# Tuning a minibinder against a Treponema C40 family peptidase

The binder covers a patch of this Treponema C40 family peptidase where exposed loops, mixing charged, polar and nonpolar side chains, lie beside a helical stretch. The 87-residue minibinder meets this surface with its strands, loops and second helix. Every structure and binding outcome here is computed, and none has been measured.

Target sequence: MTADIDDLIGIPYKDHGRDHNGMDCYGLAIEAAARFGYKLNDVVYENHNAELADVYAPTLNVHRIEKPREGALLEMTADNGNLHIGICINNKEFIHETRNGSRINRIGVLPVRNIYGIDIRL

Starting binder: GNLVPITAKELEKALSKVLKEKNLEALIVAKGKYHGVIVHYKGSKDLAILMGVPRKAKSEKEKEKILKDAVKKLKRSTKIMEKLLAQ

The predicted pose of the binder on its target:
Amino acid sequence: MTADIDDLIGIPYKDHGRDHNGMDCYGLAIEAAARFGYKLNDVVYENHNAELADVYAPTLNVHRIEKPREGALLEMTADNGNLHIGICINNKEFIHETRNGSRINRIGVLPVRNIYGIDIRL
Amino acid sequence: GNLVPITAKELEKALSKVLKEKNLEALIVAKGKYHGVIVHYKGSKDLAILMGVPRKAKSEKEKEKILKDAVKKLKRSTKIMEKLLAQ
Repeated sequence: MTADIDDLIGIPYKDHGRDHNGMDCYGLAIEAAARFGYKLNDVVYENHNAELADVYAPTLNVHRIEKPREGALLEMTADNGNLHIGICINNKEFIHETRNGSRINRIGVLPVRNIYGIDIRL
Repeated sequence: GNLVPITAKELEKALSKVLKEKNLEALIVAKGKYHGVIVHYKGSKDLAILMGVPRKAKSEKEKEKILKDAVKKLKRSTKIMEKLLAQ
């Protein structure tokens, strides 16, 4: 059985939010990763530019992997060109925070830049 | 074209007062259209501020605005970082 993430669905968006009253994409990703036993490092993220993803990745303690899997960090480009992230819940789907609340989508609904394993286990 | 460059050195100079006042250090890395800015407290890398700043402006006036906005963002992000570390 997958980790229990049902309570992570429908969390409203809040810039820099880190609790169930509101999260941004990093806040949601940190909590979801924890549910799968991974410690994703927190950051204060401004200007969300996807072009800078490779500059930022070393701060997250992650390593590149070729295929999505449960607990993998999914790095995407949002429609506005901003860097967006989520956590794979299996090899086909991911959970993430959006302006319309947190939800599960199929991998590929946004362009995927990289897929990462998270180095640190809880 | 007629774009005005914003160099890493100019950006570092613009941020320097806030960095010194708040005991922060910054790494600035050019990538694509942006300077990527990674900021930590000196001697700690537990929580970083991650910022992007355009590498070019349409005019000297816009360049000044971009640099002022970067300073404003660093100040705001430092407050957020302090709040998150206090939790």

Each mutant is built on the reference, meaning the best design so far, and compared with it. Swaps are always in the binder, and the starting design is the first reference.

## 1. V29A/I49H

Binder Val29, in the first strand, rests on target Val55, while Ile49, in the third, lies against target Val44. What happens when they become alanine and histidine?

Result: Computed binding goes down sharply. The mutant cannot be placed reliably on the target, so its contacts are unknown. Lost nonpolar packing is a plausible cause, but either swap could be responsible.

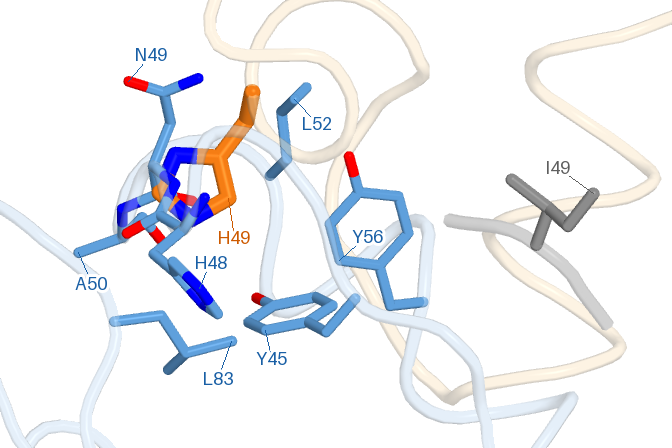
I49H is overlaid on the reference pose near target Tyr45, Leu52 and Tyr56, with the old side chain gray, the new one orange and target residues blue. Throughout, dashed lines are the polar contacts of just the one model drawn; the description keeps to bonds found in a majority of the models.

## 2. L47I/I80K

Binder Leu47, in a loop, touches target Asp42, Val43 and Val44. Ile80, in the second helix, meets target His16 and Val44. How do isoleucine and lysine fare in their places?

Result: The pair is predicted to impair binding. Ile47 loses Val44, while Lys80 keeps the old neighbors and adds a salt bridge to target Glu46. A charge beside nonpolar Val44 may cost more than the bridge returns, though this mutant cannot separate the swaps.

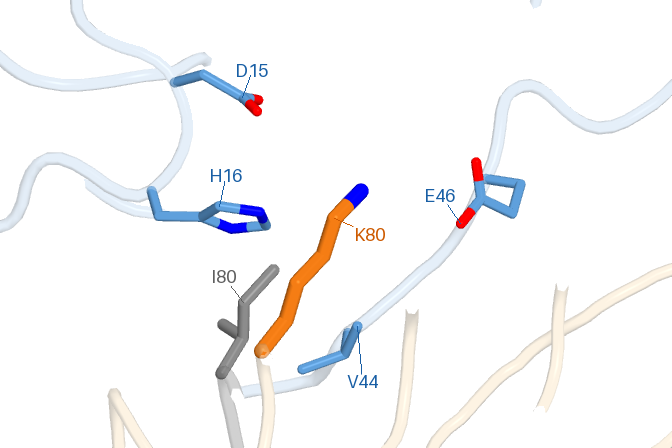
I80K is shown with target His16, Val44 and Glu46.

## 3. S77M

Ser77, in the binder's second helix, touches target Glu46 and hydrogen-bonds to it. What does a longer, nonpolar methionine do here?

Result: Predicted affinity is lower. Met77 lies along target Val44, Tyr45 and Glu46 without the hydrogen bond, and binder Leu50 loses its backbone bond to Glu46. The added bulk may disturb the pairing between the chains.

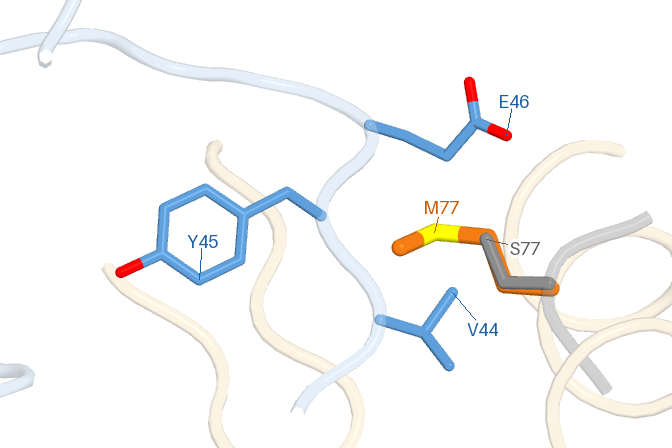
S77M is shown with target Val44, Tyr45 and Glu46.

## 4. V29A

Binder Val29 sits against target Val55. What follows from trimming it to alanine on its own?

Result: This mutant is a poorer predicted binder. Ala29 still reaches Val55, but binder Lys31 loses target Leu52 and binder Ile38 loses target Thr59, suggesting looser packing. The loss is smaller than in mutant 1, so I49H probably adds harm there.

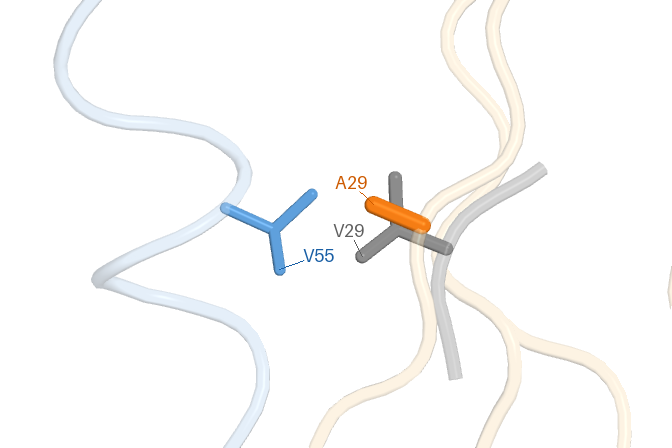
V29A is shown beside target Val55.

## 5. Y34H/L50N

Binder Tyr34, in the second strand, hydrogen-bonds to target Asn49 and touches Glu51 and Leu52. Leu50, in the third, nestles among target Val43, Tyr45 and Tyr56. How does the interface respond to histidine and asparagine?

Result: These swaps are expected to reduce affinity. His34 bonds to Glu51 instead of Asn49. Asn50 keeps its backbone pairing and bonds to target Thr59, but leaves Val43. An amide may suit this greasy spot poorly, although neither swap is isolated.

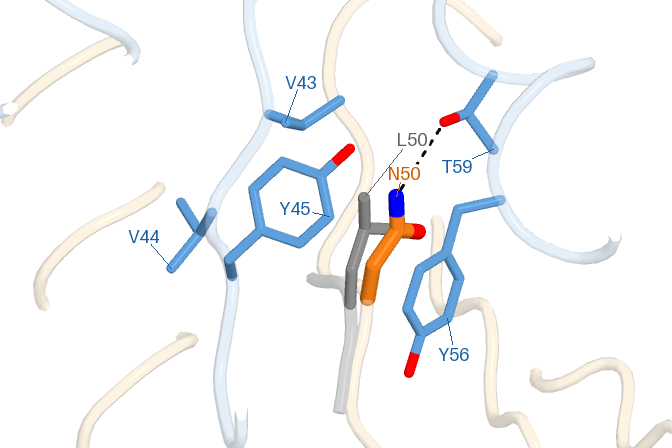
L50N is shown with target Val43, Tyr45, Tyr56 and Thr59.

## 6. A48I

Ala48, in a binder loop, pairs backbone to backbone with target Val44. What is the effect of a bulkier isoleucine?

Result: Predicted affinity is far lower. Ile48 keeps the bond and reaches target Thr59, while binder Ile38 loses target Val55. Crowding is possible, but the contacts, which include gains elsewhere, do not explain so large a drop.

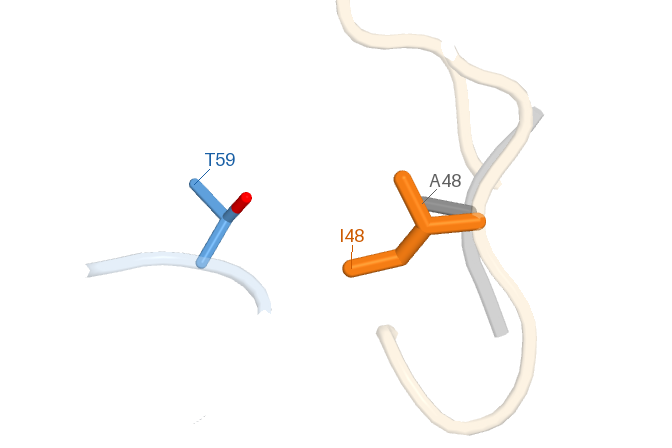
A48I is shown beside target Thr59.

## 7. I49Y

Binder Ile49 leans on target Val44. How does an aromatic tyrosine compare?

Result: Computed binding goes down. Tyr49 keeps Val44 and also touches target Glu46, and the backbone of binder Lys45 bonds to target Asn41. These gains offer no clear reason for the decline.

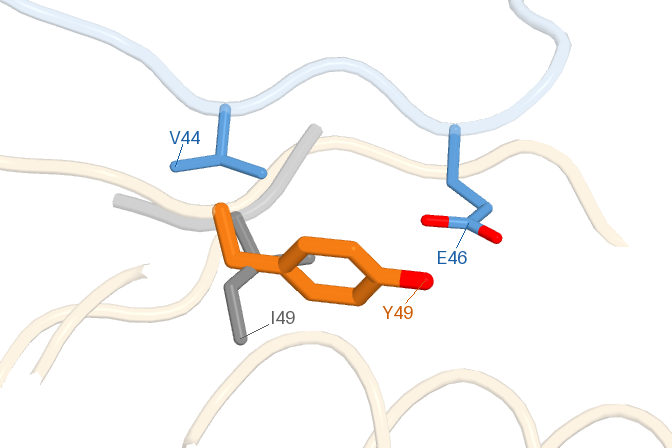
I49Y is shown with target Val44 and Glu46.

## 8. G36V/M81Y

Binder Gly36, in the second strand, only grazes target Leu52, Val55 and Tyr56. Met81, in the second helix, just brushes target Val44. What happens when both grow?

Result: The mutant is a much poorer predicted binder. Val36 meets Val55 and Tyr81 meets Val44. However, binder Val29 loses Val55, and binder Lys31 loses both Leu52 and its salt bridge to target Asp54. Val36 may wedge the sheet away from the target helix, though Tyr81 could contribute.

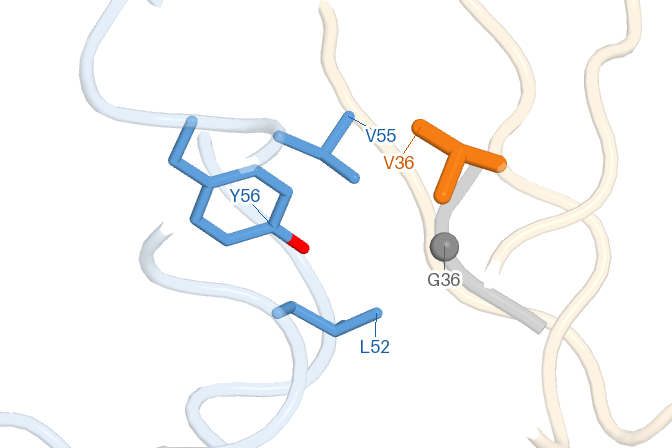
G36V is shown with target Leu52, Val55 and Tyr56.

## 9. L47I

Binder Leu47 contacts target Asp42, Val43 and Val44. What does its isomer isoleucine do without an accompanying swap?

Result: The swap is predicted to improve binding, and this mutant becomes the reference. Ile47 retains only Asp42, while binder Lys73 gains target Glu46. That contact also appears in poorer mutants, so the reason for the gain is unclear. The decline in mutant 2 now points to I80K.

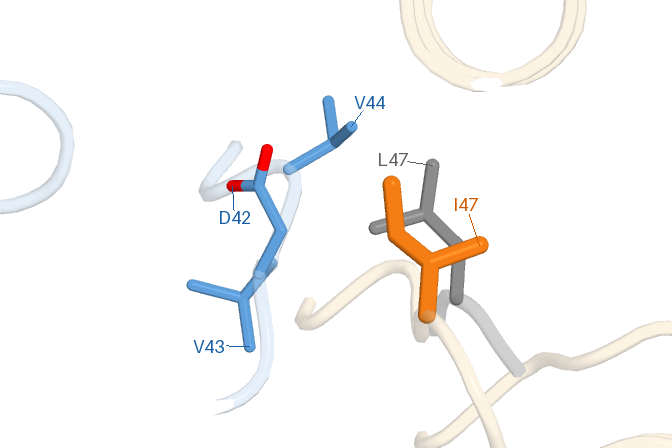
L47I is shown with target Asp42, Val43 and Val44.

## 10. G52D/L84R

Binder Gly52, in the third strand, bonds through its backbone to target Asn47. Leu84, in the second helix, scarcely reaches target Arg18, Asp42 and Val44. What comes of placing charges at both positions?

Result: Computed binding goes up, and both swaps join L47I in the reference. Asp52 fits against target Asn47, Asn49 and Leu52, hydrogen-bonding to Tyr56 and to the backbone and side chain of Asn49. Arg84 forms a salt bridge with Asp42 and bonds to the backbones of target His16 and Val43, despite lying against the like-charged Arg18. Both residues appear to find polar partners that their predecessors cannot use, so the credit may be shared.

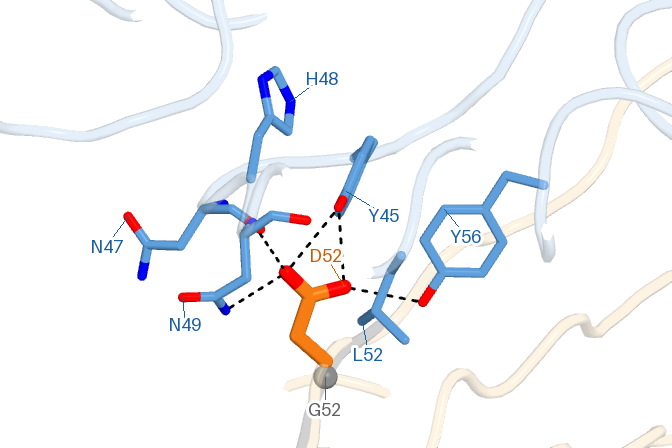
G52D is shown with target Asn47, Asn49, Leu52 and Tyr56.

## 11. M81I

Binder Met81 makes only glancing contact with target Val44. Does a branched isoleucine change anything?

Result: Predicted affinity is essentially unchanged, and the reference keeps methionine. Ile81 does settle against Val44, which suggests that extra packing here counts for little.

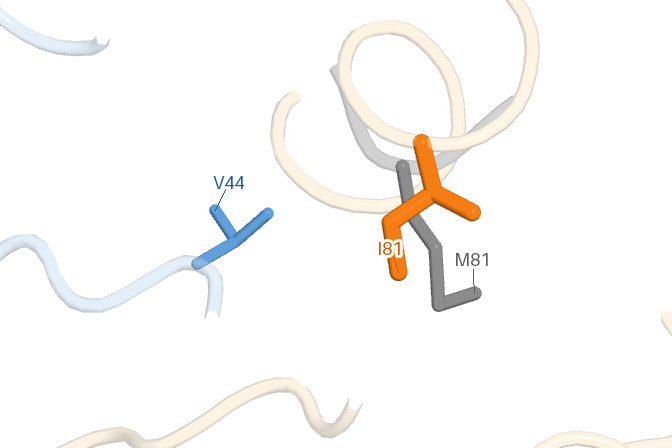
M81I is shown beside target Val44.

## 12. D52G/S77A

Binder Asp52 bonds to target Asn49 and Tyr56, and binder Ser77 now rests on target Val44. What happens when both are pared back?

Result: The combination is expected to reduce affinity. Gly52 merely skims target Leu52 and Tyr56, while Ala77 touches target Glu46. Losing the aspartate's hydrogen bonds is a likely cause, with the part played by S77A unresolved.

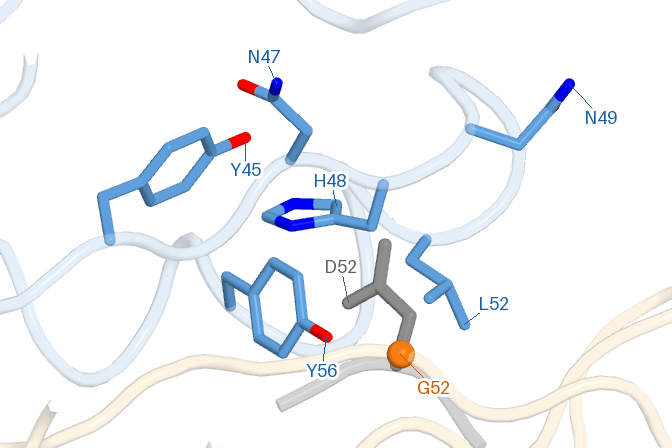
D52G is shown with target Asn47, Asn49, Leu52 and Tyr56.

## 13. A48P/D52A

Binder Ala48 pairs with the backbone of target Val44, while binder Asp52 links target Asn49 and Tyr56. How do proline and alanine perform instead?

Result: Predicted affinity is lower. Pro48 keeps the backbone bond and adds contact with target Val43 and Thr59, but Ala52 touches only target Asn47. The missing polar bonds may again matter, and proline could also strain the loop.

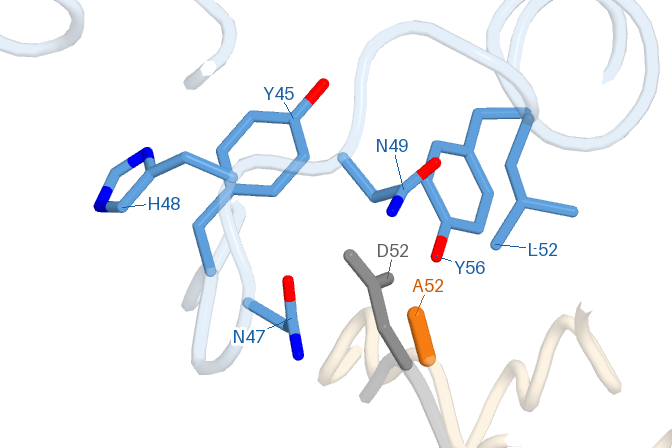
D52A is shown with target Asn47, Asn49 and Tyr56.

## 14. K33E/R84F

Lys33, in a binder loop, bonds through its backbone to target Glu51. Binder Arg84 engages target Asp42 and the backbones of His16 and Val43. What do a charge reversal and an aromatic ring bring?

Result: Together they are predicted to impair binding. Glu33 keeps the backbone bond. Phe84 lies against target His16, Arg18, Asp42 and Val44, with no salt bridge or hydrogen bonds. That loss may be responsible, as may repulsion between Glu33 and Glu51.

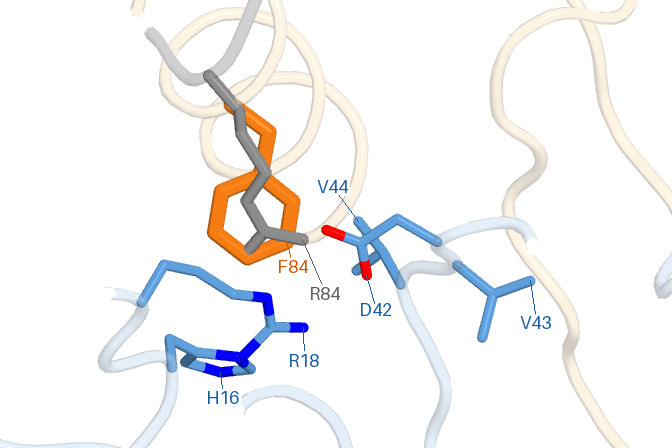
R84F is shown with target His16, Arg18, Asp42 and Val44.

## 15. D52V

Binder Asp52 sits among target Asn47, Asn49, Leu52 and Tyr56. How does valine, similar in size but nonpolar, compare?

Result: Computed binding goes down. Val52 touches only Leu52, and binder Tyr34 loses its hydrogen bond to Asn49. This lone swap suggests that the aspartate's polar chemistry matters beyond simply filling space.

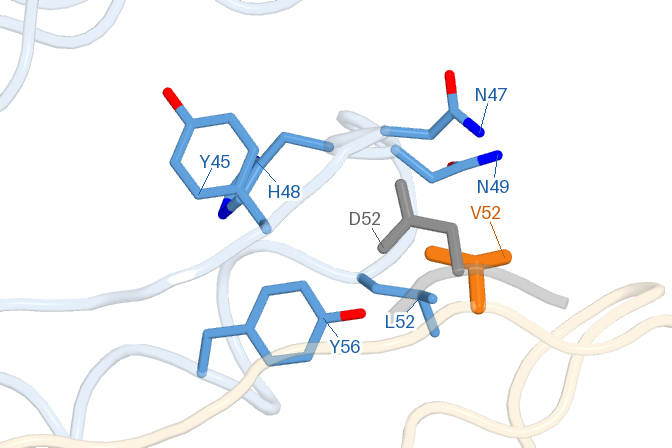
D52V is shown with target Asn49, Leu52 and Tyr56.

## 16. D52F

Besides bonding to target Asn49 and Tyr56, binder Asp52 touches target Leu52. What does a large phenylalanine make of these neighbors?

Result: The swap is expected to reduce affinity greatly. Phe52 lies on target Leu52 and Val55, binder Tyr34 parts from Asn49, and binder Lys33 loses its bond to target Glu51. New bonds form elsewhere, including a salt bridge from binder Asp46 to target Lys39. The ring probably shifts the binder as well as erasing the polar network.

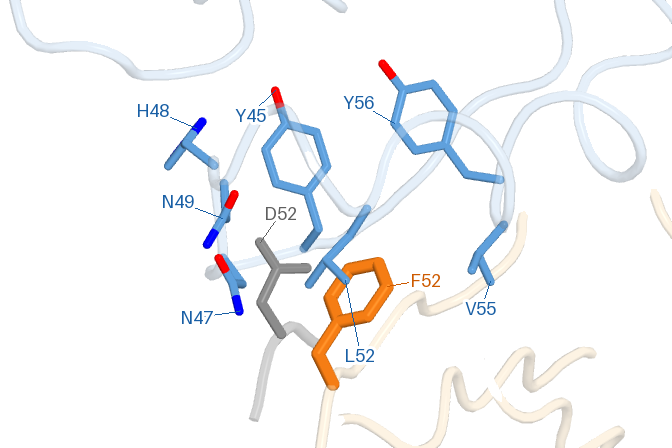
D52F is shown with target Asn49, Leu52, Val55 and Tyr56.

## What this target wants

The best design overall is mutant 10, which carries L47I/G52D/L84R. It is a better predicted binder than the start, and its interface is modelled with confidence.

Final binder: GNLVPITAKELEKALSKVLKEKNLEALIVAKGKYHGVIVHYKGSKDIAILMDVPRKAKSEKEKEKILKDAVKKLKRSTKIMEKRLAQ

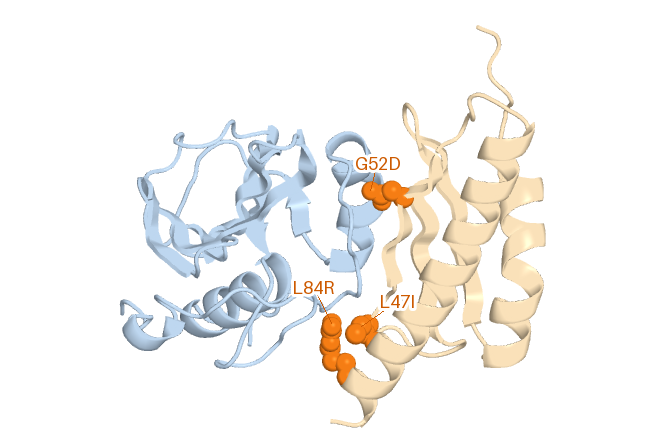
The final complex shows the target in pale blue and the binder in pale orange, with the side chains changed by L47I/G52D/L84R as orange spheres.

The predictions favor a center built on backbone pairing and nonpolar packing. Binder Ala48 and Leu50 pair with the backbone of target Val44, and the leucine sits among target Val43, Tyr45 and Tyr56. Branched aliphatic side chains are preferred at binder Val29, Ile47, Ile49 and probably Ile80.

Around that center, the predictions favor matched polar groups. The clearest is binder Asp52, a short hydrogen-bond acceptor facing target Asn49 and Tyr56. Binder Arg84 offers a long, positive side chain to target Asp42, although no single swap isolates its value. The best design also keeps binder Tyr34 bonded to target Asn49, and salt bridges from binder Lys31 and Arg76 to target Asp54 and Glu46, respectively.

The predictions disfavor nonpolar replacements for binder Asp52, especially a large ring, and added bulk at positions 48, 49 and 77. Paired swaps argue more tentatively against enlarging Gly36, making Leu50 polar or putting a charge at Ile80. Several poorer mutants gain contacts, so on this surface a new contact is best weighed against the packing and hydrogen bonds it may displace.